# Substitutions in a nanobody designed against a DUF2383 domain-containing protein

The binder covered a largely helical surface of a DUF2383 domain-containing protein from Verrucomicrobiota, where aromatic and aliphatic side chains lay among polar and charged ones. All structures and binding effects were computed, and none was measured.

Target sequence: MSSTLTKEMKDMKDCIDACNSLLRGELSAIETYSMAIHTYVGEPEALALEKIRSEHIESANLLRQNVKAMGGEPDHNSGAWGTFAKTVQSTANMLGERTAINVLLQGEEHGRNSYNAALENDDVMPECKELISSILLPRILRHIAVLETLGVPAN

Starting binder, a 125-residue nanobody (VHH): QVQLVESGGGVVQTGDSLMLSCTVSGHTLEKLIMGWFRQTPRKQREFVAAIGTGIDFPIYGNSVKGRFTVSRDNAKNMVYLRMNSLKPEDTAVYFCAVLALDDDEELTNSEENYWGQGTQVTVSS

Computed backbone of the complex, before any changes:
């Protein structure tokens, strides 16, 4: 096996690992929005949250496809991100719906920061960076804008 | 049985900093998702901060984001709340709480509602 092939396999593994980290974040977002939507059953906010969850489902699918295309195995669960979903549930149950929106917003801001870090990560391949910059990150930014509107008190 | 004891409260001036501590006993902190809440006499209990296990990021209430920092020290079984740029509206009794157990099992009985006795923070104008 040439040293060039071994280096390319290591570089691919590092990119796979970075993309799986982003995938785990998207899986956690799906879990978190699923819980938050139950809090808003029958409320206008539920429609906006359902749309955002659907976009996270699509983003997870795109990351999964990207990991498979690199020859990796996509992660199936959110891993360390599971704490976020439980925190949203506890917050919604104890304090009410407006606090849950703020928690969702902080999760999206964390996701934005993760995508920005991936764009600066030399281990992430150009094809993955194109997916992030053209689709995934713009979605996160739109989610943040929507949640900021939902969290503003009526005058 | 889990016991939570808050400390570090007191009377301070607007703009001051204060650090609250929560000592956890009866359970290792490593698997507990922990939170800070605050209460004034006429309002519902307000969410202040939460911190998960491992390397998860902390979560803050909107009124304290950017000013407060939550952290944990698993070796000492302690959770901290650093409060900077304090305002009179931060005056409250601050409670440490167990929010959940992070191992795919729910806490049994009432552990999810385990609360400390609280520590008073008063911020003068």
């Amino acid at each position: 096996m040439s040293s060039t092939l071994t280096k390319e396999m290591k570089d691919m593994k590092d990119c796979i690992d970075a993309c799986n980290s982003l995938l785990r974040g998207e899986l956690s977002a799906i879990e978190t929005y699923s819980m938050a939507i139950h809090t808003y059953v029958g409320e206008p906010e539920a429609l906006a949250l359902e749309k955002i969850r659907s976009e996270h489902i699509e983003s997870a699918n795109l990351l999964r496809q990207n990991v498979k295309a690199m020859g990796g195995e996509p992660d199936h669960n959110s891993g360390a991100w599971g704490t976020f979903a439980k925190t949203v549930q506890s917050t919604a149950n104890m304090l009410g719906e407006r606090t849950a929106i703020n928690v969702l917003l902080q999760g999206e801001e964390h996701g934005r920061n993760s995508y920005n870090a991936a764009l600066e990560n030399d281990d992430v391949m150009p094809e993955c960076k194109e997916l992030i910059s053209s689709i995934l990150l713009p979605r996160i930014l739109r989610h943040i804008a929507v949640l900021e509107t939902l969290g503003v008190p009526a005058n | 049985q889990v016991q939570l004891v808050e400390s570090g409260g007191g009377v301070v001036q607007t703009g001051d900093s204060l650090m609250l501590s929560c000592t956890v006993s009866g359970h290792t902190l490593e698997k507990l998702i922990m939170g800070w809440f605050r209460q004034t006499p006429r309002k519902q209990r307000e969410f202040v901060a939460a911190i998960g296990t491992g390397i998860d990021f902390p979560i803050y209430g909107n009124s304290v984001k950017g000013r407060f920092t939550v952290s944990r020290d698993n070796a000492k079984n302690m959770v901290y709340l650093r409060m900077n740029s304090l305002k009179p509206e931060d005056t409250a009794v601050y409670f440490c709480a167990v929010l959940a157990l992070d191992d795919d099992e729910e806490l049994t009985n009432s552990e999810e509602n385990y609360w400390g006795q609280g520590t008073q923070v008063t911020v003068s104008s």

Residues were numbered sequentially along each chain, without an antibody numbering scheme. Initially, the binder's CDR1 and CDR3 loops met target T83 and K86, CDR2 lay across a patch around target F84, and the framework reached target M94, L95, T99, N102, Q106 and E109. Each round modified the best design so far, termed the parent.

## Round 1: D56M

Binder D56, in CDR2, lay against target T83 and hydrogen-bonded to it. With methionine there, predicted binding was looser than the parent's. No reliable pose emerged, but the loss of the hydrogen bond was a plausible cause.

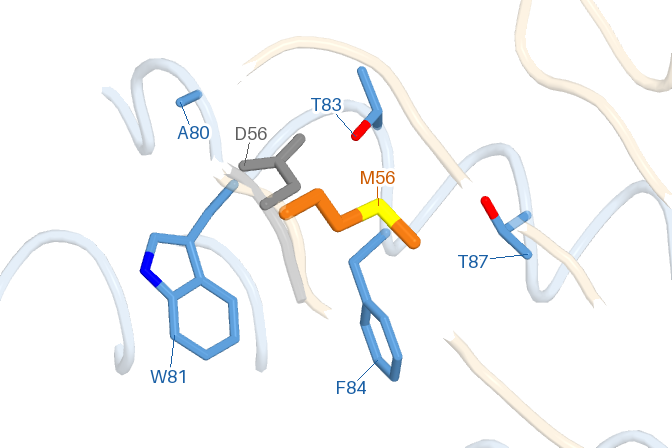
D56M near target W81, T83 and F84, with the old side chain gray, the new one orange and target residues blue. The close-ups each come from a single predicted structure, whose polar contacts are dashed; the text follows the consensus of the predictions, so the two can differ.

## Round 2: D56L

Leucine next replaced the aspartate bonded to target T83. In silico, affinity declined relative to the parent. The placement was again uncertain; leucine approximates aspartate's shape but lacks its charge and hydrogen-bonding oxygens.

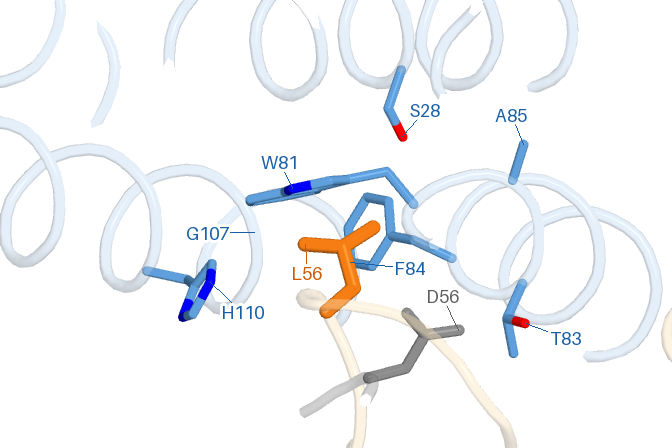
D56L, laid onto the parent's pose, near target W81, T83 and F84.

## Round 3: D56W

Tryptophan put a large aromatic ring in place of the same T83 contact. The interface was predicted to become weaker. No dependable pose was found, and extra surface apparently did not compensate for the aspartate.

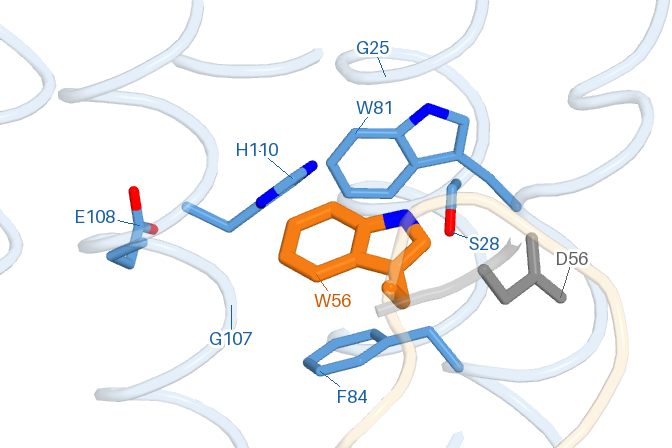
D56W, laid onto the parent's pose, near target W81, F84 and H110.

## Round 4: D56I

Isoleucine offered target T83 a β-branched hydrocarbon instead of a carboxylate. The modelled binder was looser than the parent, and its position was unresolved. Failure across such different shapes suggested that polarity mattered here in the starting design.

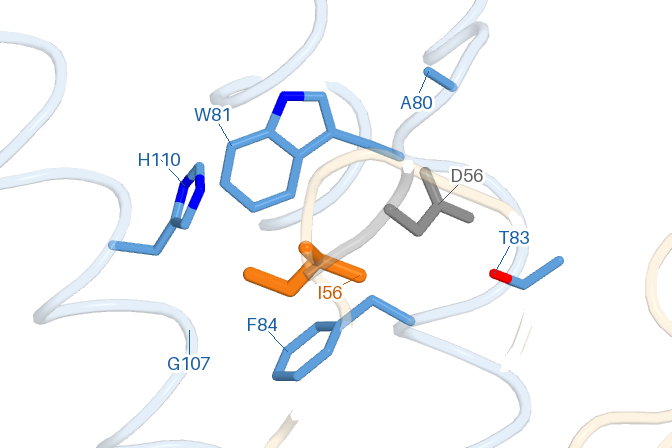
D56I near target W81, T83 and F84.

## Round 5: I59N

Binder I59, in CDR2, packed against target F84, T87, V103 and Q106. With asparagine, computed affinity fell below the parent's. The complex could not be modelled confidently, but an amide probably suited this largely nonpolar patch poorly.

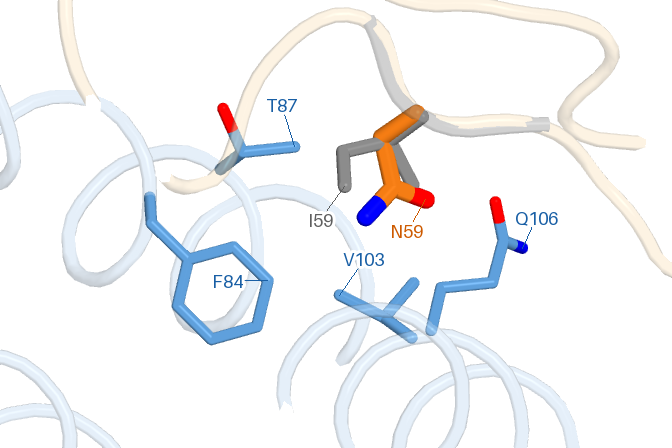
I59N, laid onto the parent's pose, with target F84, T87, V103 and Q106.

## Round 6: I33V and D56Y

Valine shortened binder I33, a CDR1 residue touching target T83 and K86, while tyrosine replaced D56, the partner of T83. The predicted interface weakened. Without a trustworthy pose or either single variant, the two effects could not be separated.

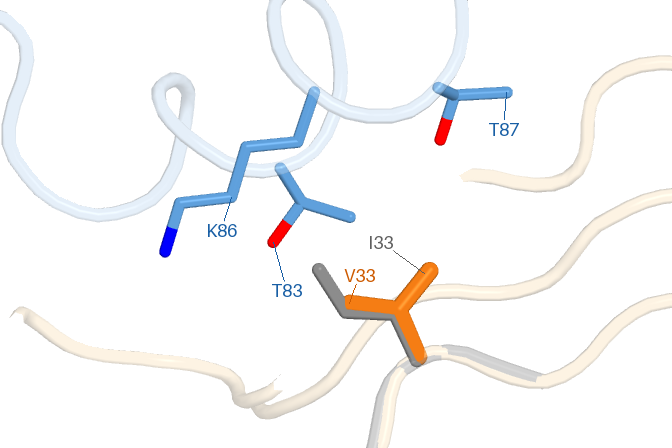
I33V, laid onto the parent's pose, with target T83, K86 and T87.

## Round 7: D102V

Binder D102, in CDR3, formed a hydrogen bond with target T83 and a salt bridge with target K86. With valine, predicted binding was far tighter, and the variant became the parent.

V102 made no persistent target contact, but the binder shifted. Its I33 moved from target T83 and K86 to F84 and T87, and its F37 from target M94 to T91. The aspartate's polar bonds may have held the binder in a less favorable position, so that removing them allowed better packing elsewhere.

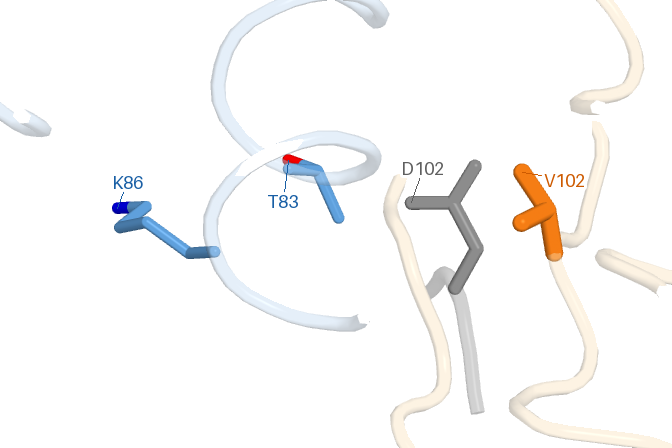
D102V with target T83 and K86.

## Round 8: G52S

Binder G52, in CDR2, only grazed target F84. With serine, affinity declined sharply in silico.

S52 hydrogen-bonded to target T83, but the pose moved. Binder I33 lost F84 and regained K86, F37 returned from T91 to M94, and F47 exchanged V88 for T91. The new bond evidently did not repay this partial reversal of the previous shift.

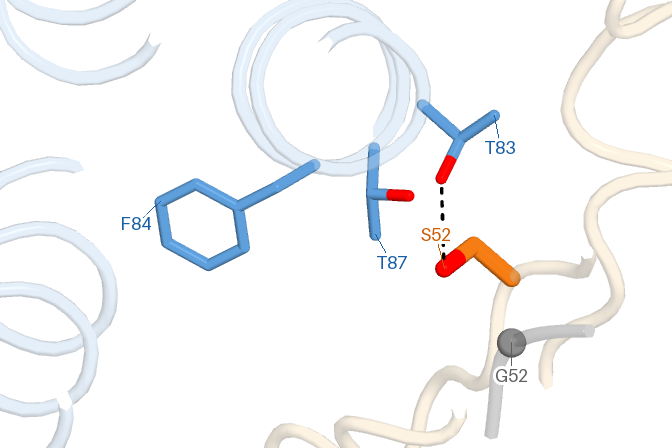
G52S with target T83, F84 and T87.

## Round 9: I59Y

In the current parent, binder I59 contacted target F84, A85, V88 and V103. With tyrosine, the interface was predicted to become much weaker. No credible pose resulted. Together with I59N, this suggested that the patch preferred a compact aliphatic side chain to a polar or bulky aromatic one.

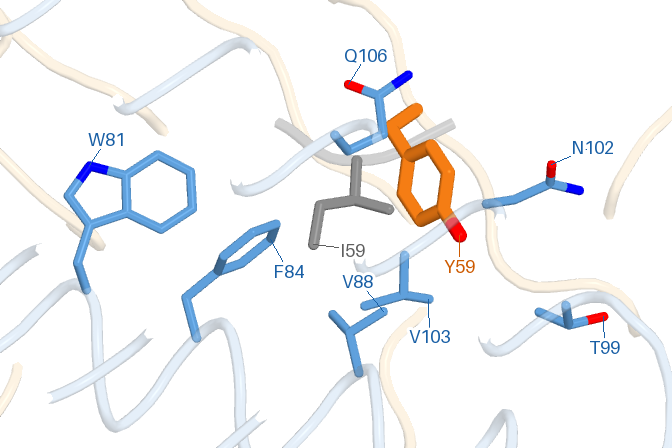
I59Y with target F84, V88, V103 and Q106.

## Round 10: E111P

Binder E111, in CDR3, had no lasting contact with the target. With proline, modelled binding was on par with the parent, which was retained. P111 likewise made no stable contact, consistent with a position that contributed little directly.

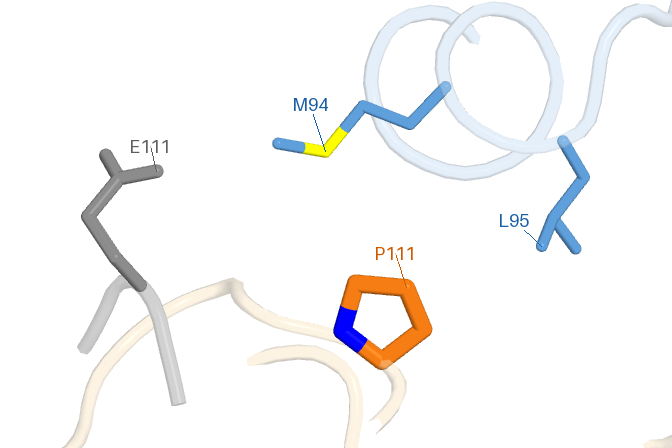
E111P near target M94 and L95, with the parent laid onto the variant's pose.

## Round 11: I51F

Binder I51, in CDR2, made marginal contact with target F84. With phenylalanine, computed affinity dropped far below the parent's.

F51 did not engage the target, and the binder shifted. Its F47 and I59 both lost target V88, and I33 lost T87, although contacts formed with target T83, M94 and L95. The effect was probably indirect, through altered support of CDR2.

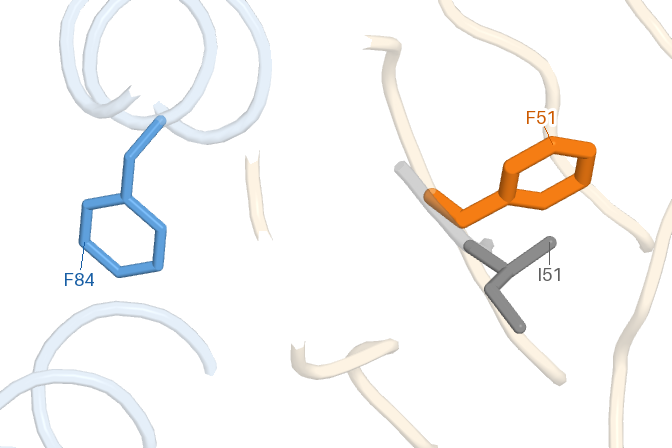
I51F with target F84.

## Round 12: I51V and G52S

Valine and serine replaced binder I51 and G52, both at the edge of target F84. The predicted interface became much weaker.

V51 had no regular contact, while S52 again bonded to target T83. The pose shifted, taking binder I33 off F84 and T87, and F37 off T91. This resembled G52S alone, so the serine could account for the loss, leaving the valine's effect unknown.

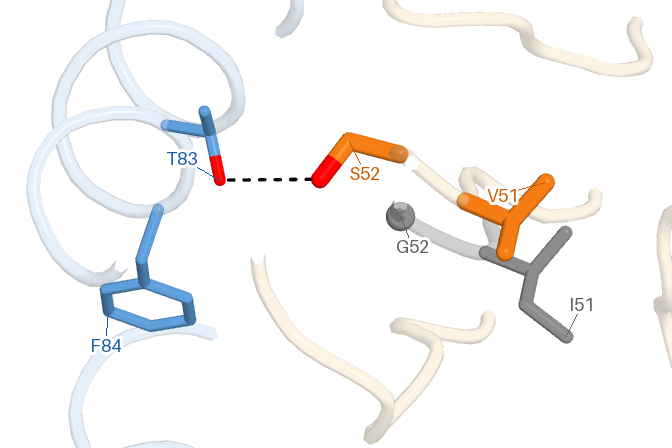
I51V and G52S with target T83 and F84.

## Round 13: G52L

Leucine replaced the glycine that brushed target F84. The binder was predicted to be looser than the parent.

L52 packed against target A80 and F84, and binder F57 gained F84, but I59 lost V88. Leucine cost less than serine, so size alone was no explanation. Any side chain here may have disturbed neighboring packing, with a nonpolar one partly compensating.

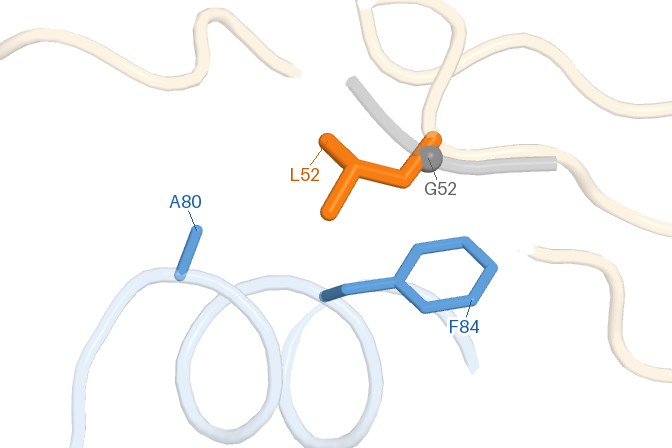
G52L with target A80 and F84.

## Round 14: P58S and E111P

Serine replaced binder P58, a CDR2 residue lightly touching target F84 and Q106, and proline replaced the noncontacting E111. In silico, affinity improved, and both substitutions were carried forward.

S58 only skimmed target W81, F84 and Q106, and P111 remained unengaged. However, binder F57 gained target A80 and F84, and binder N62 gained target N102. Because E111P alone had been neutral, P58S was the likelier contributor, perhaps by relaxing the loop so that F57 could settle.

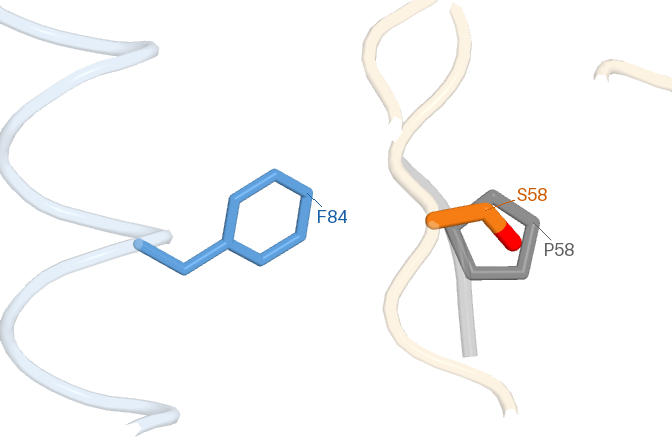
P58S with target F84.

## Round 15: I33P and G52D

Proline replaced binder I33, which packed on target F84 and T87, and aspartate replaced G52 beside F84. The modelled interface became far weaker.

P33 kept only slight contact with T87. D52 met target T83 and F84 and hydrogen-bonded to the F84 backbone, but the pose moved and binder F37 lost target T91. Lost packing at 33 or a charge against the aromatic ring could each have been responsible.

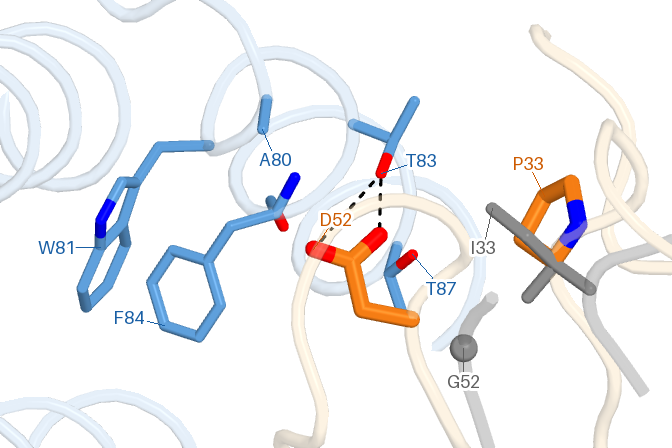
I33P and G52D with target T83, F84 and T87.

## Round 16: A100R

Binder A100, in CDR3, scarcely reached target T87. With arginine, predicted binding was tighter, and the variant became the parent.

R100 packed against target T83 and T87, suggesting that its reach mattered more than its charge. Binder I33 gained target T83, A50 gained V88, and I59 exchanged W81 for Q106. Target E97 lost a hydrogen bond to the backbone of binder F47, but also its potentially repulsive proximity to binder E46.

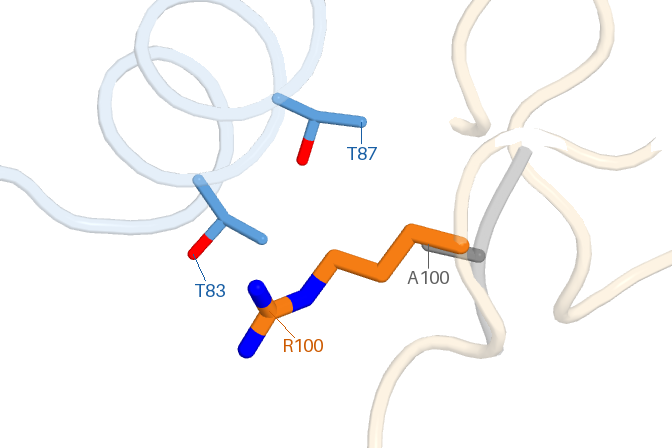
A100R with target T83 and T87.

## Round 17: I33V and G52S

Valine replaced binder I33, now touching target T83, F84 and T87, and serine replaced G52 next to F84. Computed affinity declined steeply relative to the parent.

V33 kept F84 and T87 but lost T83, and S52 packed against F84. These small changes did not explain so large a loss, although it matched the earlier serine variants.

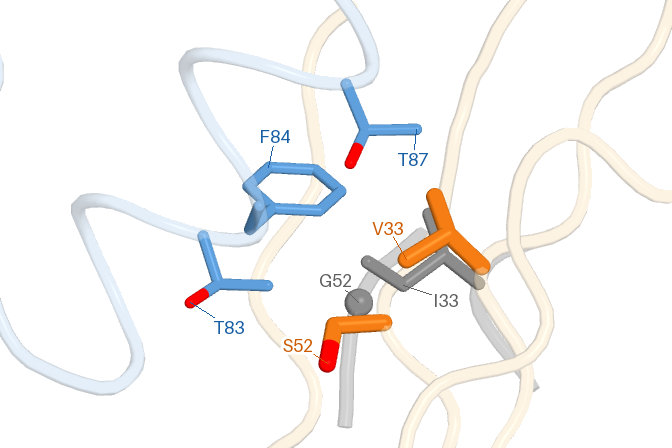
I33V and G52S with target T83, F84 and T87.

## Final design

The best design came from round 16 and carried P58S, A100R, D102V and E111P. Its interface was modelled with confidence, and its predicted binding far exceeded that of the starting nanobody.

Final sequence: QVQLVESGGGVVQTGDSLMLSCTVSGHTLEKLIMGWFRQTPRKQREFVAAIGTGIDFSIYGNSVKGRFTVSRDNAKNMVYLRMNSLKPEDTAVYFCAVLRLVDDEELTNSPENYWGQGTQVTVSS

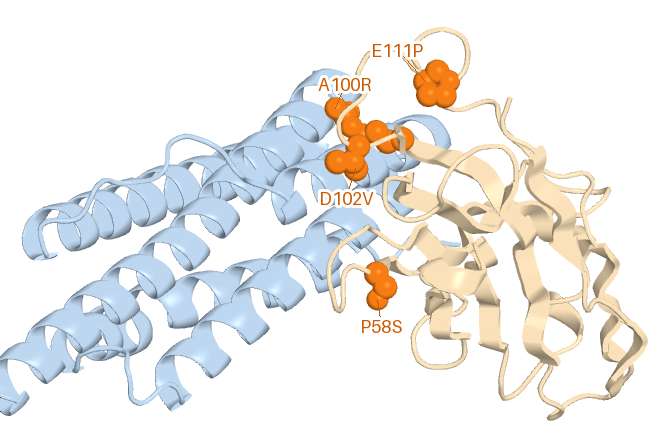
The final complex, with the target pale blue, the binder pale orange and side chains differing from the start shown as orange spheres.

## What the predictions favored

The predictions favored close, mostly nonpolar packing around target F84 and V88. Binder I33, A50, F57 and I59 surrounded F84, while framework F37 covered target T91 and F47 covered V88 and T99. At the polar edge, the backbone of binder Y60 bonded to target N102 and Q106, binder N62 touched target N102, and binder K65 paired with target E109. Of these binder positions, only 33 and 59 were varied, and isoleucine remained preferred at both, although 33 was never changed alone.

The models also favored glycine at binder position 52, a long side chain at 100 to reach target T83 and T87, valine over aspartate at 102, and probably serine over proline at 58. Position 111 tolerated proline. They disfavored polar or aromatic replacements at 59, phenylalanine at 51, every side chain tried at 52 and, in the starting design, hydrophobic replacements for D56. Polar bonds from positions 52 and 102 to target T83 or K86 accompanied weaker predicted binding, so an added bond appeared worth avoiding if it displaced the packing around F84.